Biochemist: A phenylalanine sits in a loop among the arginine-rich helices of our site, on a KilA-N DNA-binding domain-containing protein from Nitrospirota.

The target is: MPENQLNGRSLSVIAKDIAEGFVTMNPQLLKRFSAENYKELHQFLRKSQKDIRGQNFPTKDVLAIRKRNVRLQRLHQAVTIVEYSAREKRIPLL

The starting minibinder is: SLMDEIQELQEKYEDNEEAQIIFYVMWELLDVDTDESEKIIKRFIKAFKNGKDKEELKEILKEVAEYKDEFKFDFDVDELDKVLNN

A model of the two together, with the target as the first chain:
């Protein structure tokens, strides 16, 4: 079984790649996920949001602020897709 | 959707430093996902569409500061208000 699909470390990498725009979340990526995979990916996406929010606000670096906002946008989109898909499958995430 | 509207504003104001700060606040509010946070986001969006009304944006930031414990924000809204006034 490929580690990058069911390994928590692989899901952590997927969440980071989503923030950076290397992976675009869509429902097809979730088709083979177990309930545990949904919960882990959701947790890693939320942790990525929290890590970004915990960074010092770069008030004098417009490019850094803009990059931060785009990363948050991508993570919010991914979280929304994961939560909607989990709800359809009746998988509790919280 | 509110997410789509925020994205449109980010594209329109990509080089505006004050706007980037407000987008940061709007993304935090979107994650809170309550009726009150949605109302605040809609007020921000309206202020941007009405010519980027800085006085309205400042007033909205003051309102967000009143809800910071309730919204579990990770930033100091008073520091953002200072940046907007510079």
């Amino acid at each position: 079984m490929p580690e990058n699909q069911l390994n928590g470390r692989s899901l952590s990498v997927i969440a980071k790649d989503i923030a950076e725009g290397f992976v675009t979340m869509n429902p097809q990526l979730l088709k083979r996920f177990s309930a545990e995979n949904y919960k882990e990916l959701h947790q890693f996406l939320r942790k990525s949001q929290k890590d970004i929010r915990g960074q010092n606000f770069p008030t004098k670096d417009v490019l850094a602020i803009r990059k931060r906002n785009v990363r948050l946008q991508r993570l919010h989109q991914a979280v929304t897709i994961v939560e909607y898909s989990a709800r359809e499958k009746r998988i509790p995430l919280l | 959707s509110l997410m789509d509207e925020i994205q449109e504003l980010q594209e329109k104001y990509e080089d505006n430093e004050e706007a980037q700060i407000i987008f940061y606040v709007m993304w935090e509010l979107l994650d809170v996902d309550t009726d009150e946070s949605e109302k605040i986001i809609k007020r921000f969006i309206k202020a941007f569409k009405n010519g980027k009304d800085k006085e309205e944006l400042k007033e909205i930031l003051k309102e967000v500061a009143e809800y910071k414990d309730e919204f579990k924000f990770d930033f100091d809204v008073d520091e953002l208000d200072k940046v907007l006034n510079n």

Structural biologist: Every structure and outcome here is computed, and none is measured at the bench.

Biochemist: What does D74Q do, in a binder loop?

Structural biologist: Predicted binding is unchanged. D74 has no consistent target contact, and the candidate cannot be placed reliably enough to interpret the glutamine.

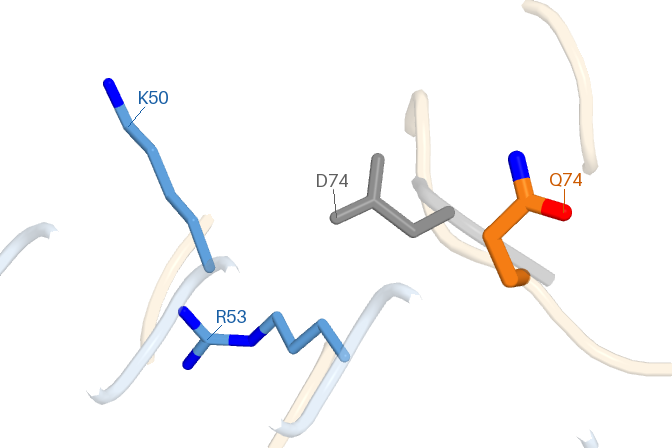
D74Q, with the old side chain gray, the new one orange, and target K50 and R53 blue. These views use one predicted model apiece and draw its polar contacts as dashes; a bond that most other predictions lack is treated as absent in the text.

Biochemist: And M3H, in helix 1?

Structural biologist: It is predicted to be neutral. M3 rests against target H76 and Q77, but this candidate's pose is too uncertain to say whether histidine does likewise.

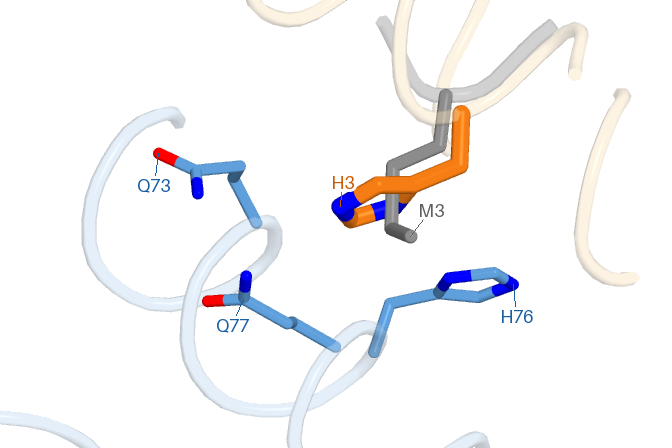
M3H with target Q73, H76 and Q77.

Biochemist: What about D31E, in helix 2?

Structural biologist: Predicted binding stays about the same. The longer acid moves its salt bridge from target R53 to R46, while still touching R53.

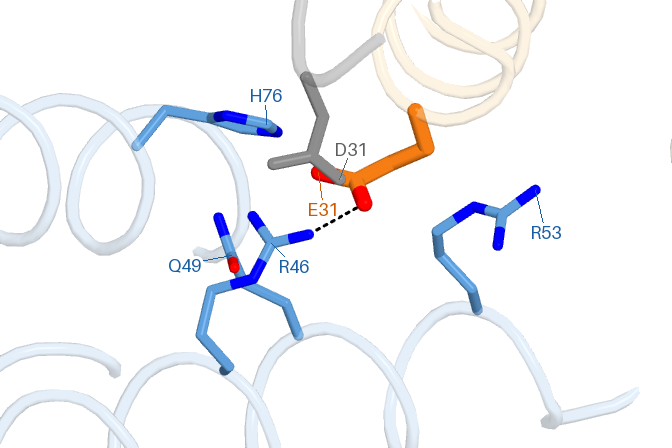
D31E with target R46, Q49, R53 and H76.

Biochemist: Suppose E14I, in a loop, is paired with Q20D, in helix 2?

Structural biologist: The pair is predicted to be neutral, although the binder docks differently. E14's salt bridge to target R66 and Q20's hydrogen bonds to target N69 give way to I14 against target F57 and D20 paired with target R53.

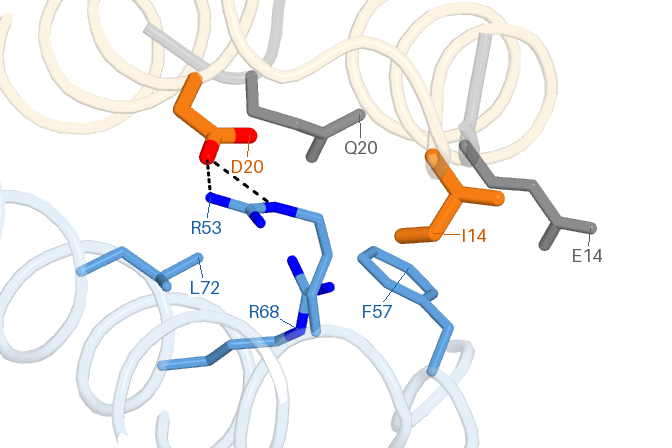
Q20D and E14I, with the old binder overlaid on the new pose, and target R53, F57, R68 and L72.

Biochemist: How does D31H fare?

Structural biologist: It is expected to bind about as well. Hydrogen bonding and packing with target R53 replace the salt bridge and may compensate for it. The starting sequence remains the working design.

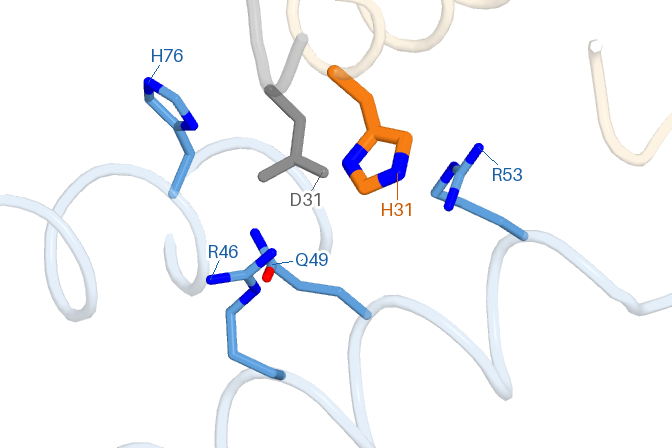
D31H with target R46, Q49, R53 and H76.

Biochemist: And E17I, early in helix 2?

Structural biologist: This candidate is predicted to bind more tightly and becomes the working design. E17 touches only target V62, whereas isoleucine also reaches K60 and I65. A branched hydrocarbon probably suits that greasy patch better than a carboxylate. Binder Y24 also gains a hydrogen bond to target R68 and contact with L72.

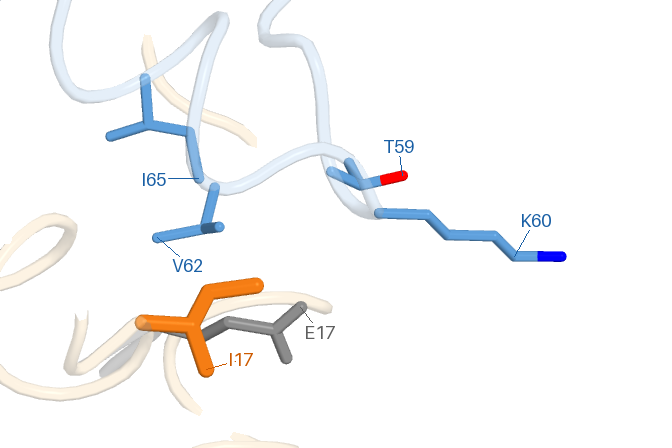
E17I with target T59, K60, V62 and I65.

Biochemist: What about L30F, further along that helix?

Structural biologist: Predicted binding is unchanged. Phenylalanine leans on target H76, which leucine only grazes, but binder Y24 loses contact with target L72. Leucine stays.

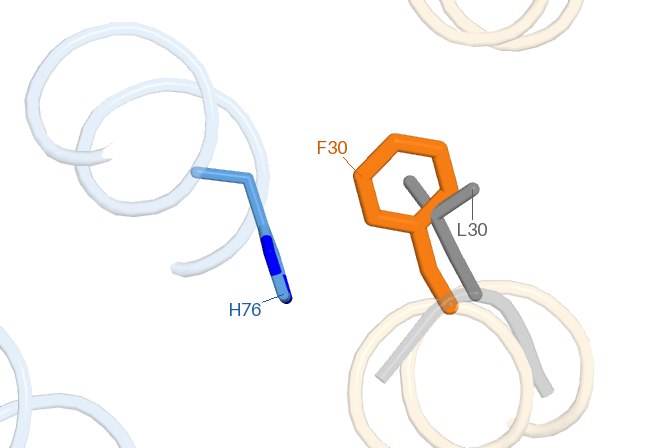
L30F with target H76.

Biochemist: What happens with Y24S, in the middle of helix 2?

Structural biologist: Predicted binding is improved, and the edit is kept. Tyrosine lies against target F57, R68 and L72, with a hydrogen bond to R68 and a backbone one to N69. Serine gives up R68 and L72, keeps F57 and makes a side-chain hydrogen bond to N69. Elsewhere, binder F75 reaches F57 and binder D31 stops packing against target H76. The small side chain may let the helix settle more comfortably.

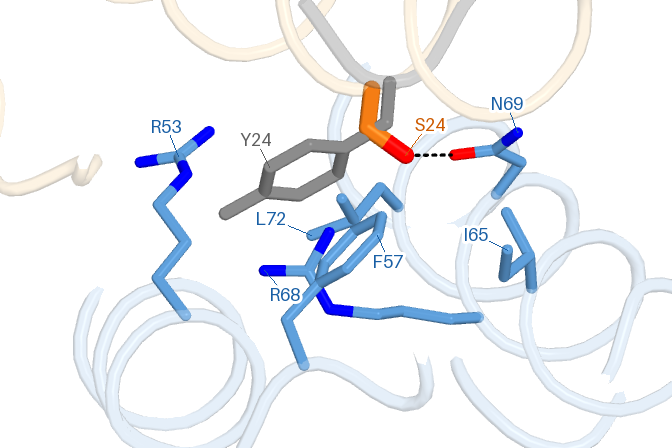
Y24S with target F57, R68, N69 and L72.

Biochemist: And E14P together with D31E?

Structural biologist: The combination is predicted to be beneficial, so both join the working design. Proline loses the salt bridge to target R66 but retains the packing and backbone hydrogen bond, perhaps stiffening the loop. E31 keeps the salt bridges to target R46 and R53, and trades hydrogen bonds to Q49 and H76 for packing against Q49. Binder F75 leaves target F57. These contacts don't explain the gain, and neither edit is isolated in this background.

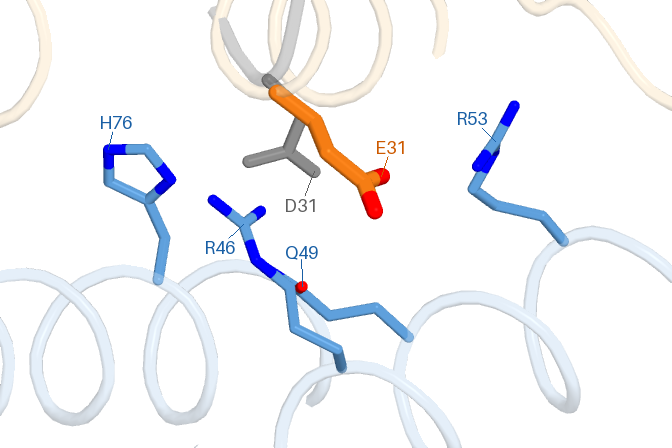
D31E with target R46, Q49, R53 and H76.

Biochemist: What about Q7D in helix 1 with F23S in helix 2?

Structural biologist: That candidate is expected to be a weaker binder. Position 7 still touches target Q73 but loses its hydrogen bond to Q77, while position 23 only brushes target N69 either way. Despite some new contacts, binder Q10 loses its hydrogen bond to Q73, and binder P14 and D15 lose polar links to target R66. Either edit could be responsible.

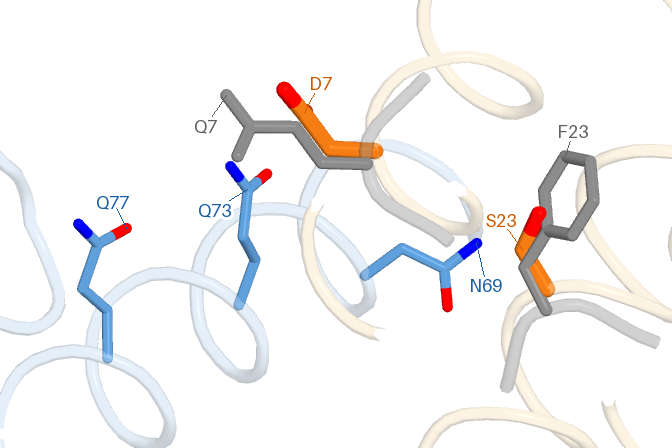
Q7D and F23S with target N69, Q73 and Q77.

Biochemist: And F23I alone?

Structural biologist: It is predicted to be neutral. Isoleucine makes fuller contact with target N69, and binder S24 gains a hydrogen bond to target R68, with no evident benefit.

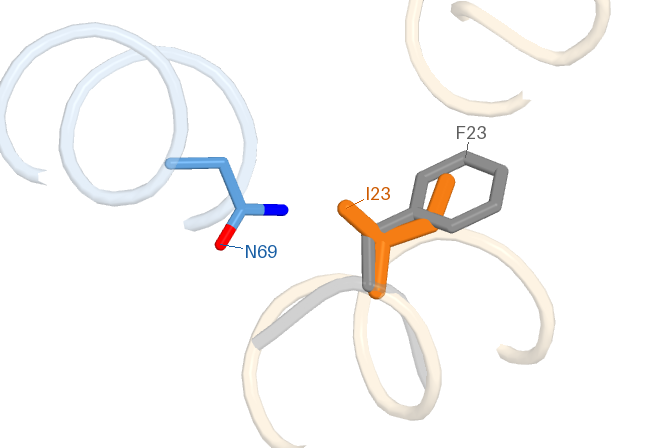
F23I with target N69.

Biochemist: What does F73V do, in a binder loop?

Structural biologist: Predicted binding holds level, consistent with neither residue steadily touching the target.

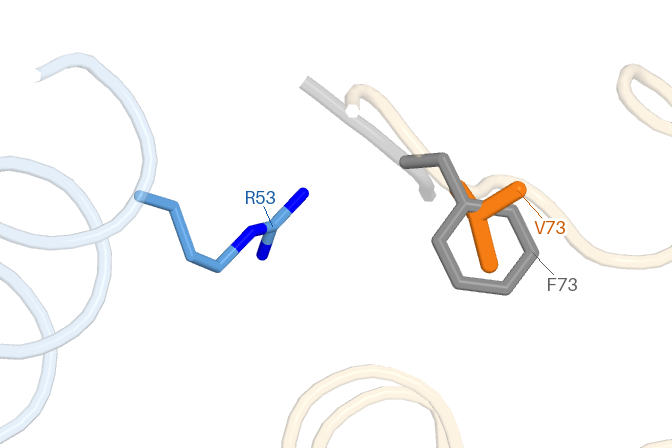
F73V with target R53.

Biochemist: How about L30P?

Structural biologist: Predicted binding is greatly reduced. In the current working design L30 rests on target H76, and proline loses that contact. Binder M3 also loses target Q77, although new contacts form with target R53 and F57. Proline lacks the backbone amide hydrogen that a helix uses, so it probably distorts helix 2 where phenylalanine does not.

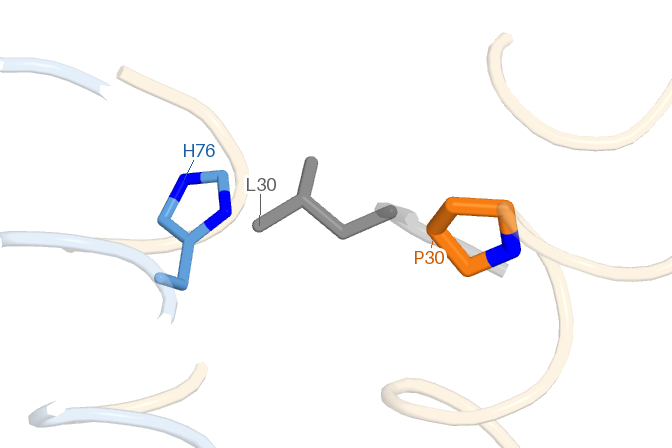
L30P with target H76.

Biochemist: And K39E in helix 3 with A65K in helix 4?

Structural biologist: Together they are predicted to be neutral. Neither position engages the target, before or after. Binder E31 exchanges its salt bridge with target R53 for hydrogen bonds to Q49 and H76.

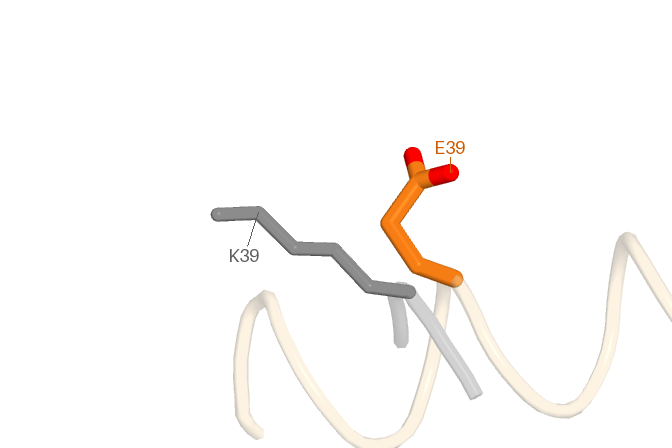
K39E, with no target residue near enough to draw.

Biochemist: What about Q10N, in helix 1?

Structural biologist: It is predicted to bind more weakly. Glutamine hydrogen-bonds to target Q73, while asparagine only skims N69, V70 and Q73. With one methylene fewer, the amide apparently falls short. Binder E31 also loses its salt bridge to target R53.

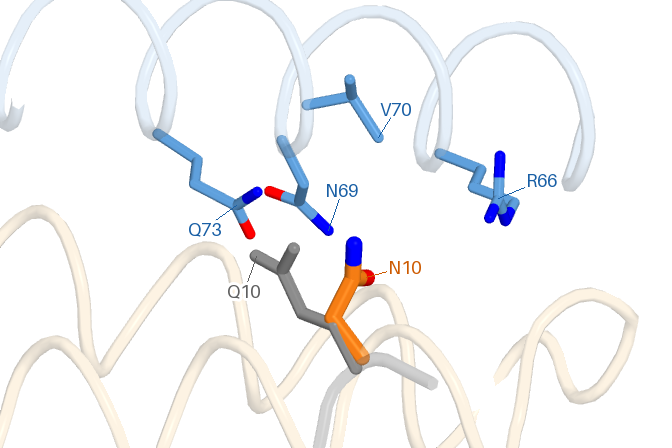
Q10N with target R66, N69, V70 and Q73.

Biochemist: And Q20W?

Structural biologist: The edit is predicted to be deleterious. Tryptophan covers the same target residues, V62, I65, R66 and N69, but forfeits the hydrogen bonds to N69. Binder M3, Q7 and W27 also lose packing, suggesting that the bulky ring nudges the helices out of position.

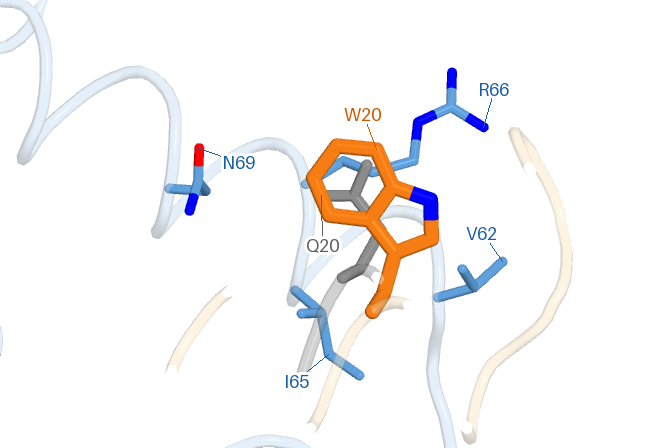
Q20W with target V62, I65, R66 and N69.

Biochemist: What about S24Q with E28L, both in helix 2?

Structural biologist: This candidate is expected to be a far weaker binder. Q24 preserves serine's contacts and adds packing against target R68. L28 still touches target R53 but cannot make glutamate's salt bridges to R53 and R68. Losing that charge is a plausible cause, though the extra bulk at 24 may contribute.

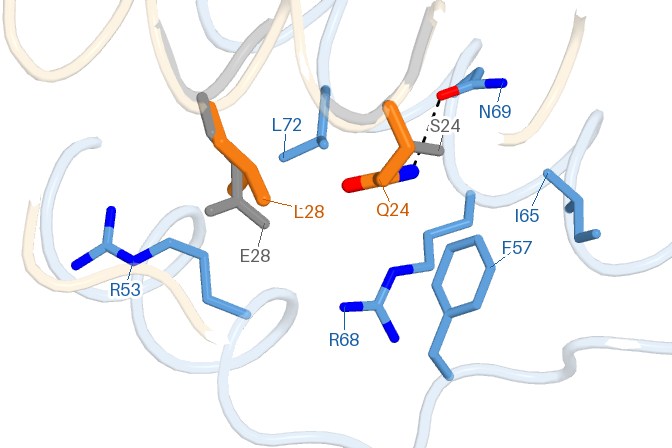
S24Q and E28L with target R53, F57, R68 and N69.

Biochemist: Which design comes out best overall?

Structural biologist: The one carrying E14P, E17I, Y24S and D31E. It is predicted to bind far more tightly than the start, with a confidently modelled interface.

Its sequence is: SLMDEIQELQEKYPDNIEAQIIFSVMWELLEVDTDESEKIIKRFIKAFKNGKDKEELKEILKEVAEYKDEFKFDFDVDELDKVLNN

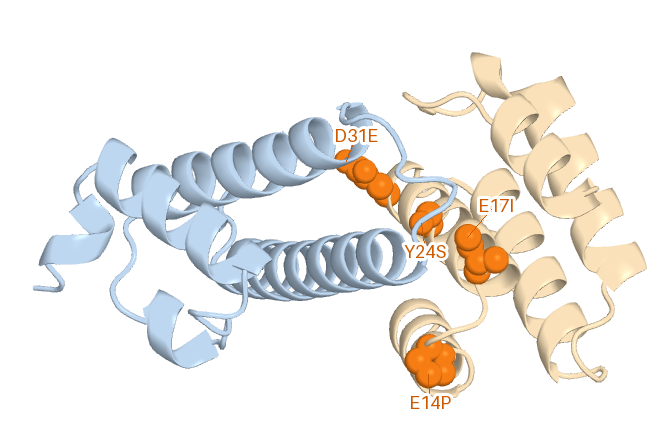
The final complex, with the target pale blue, the binder pale orange and the edited side chains as orange spheres.

Biochemist: So what does this target want from a binder?

Structural biologist: The predictions favor a helix whose chemistry changes along its length. It starts hydrophobic, with I17 on target V62 and I65, and I21 joining binder L80 at target F57. Its middle offers Q20 and a small S24 as hydrogen-bond partners for target N69. Then W27 lies across target N69, L72, Q73 and H76, with binder L30 alongside, and acids at 28 and 31 meet target R46, R53 and R68.

Outside that helix, they favor glutamines at 7 and 10, long enough to reach target Q77 and Q73, and a P14–D15 loop against target R66. They disfavor proline at 30, a bulky ring at 20 and a shorter amide at 10. Less certainly, since those edits come in pairs, they argue against losing the acid at 28 or the glutamine at 7.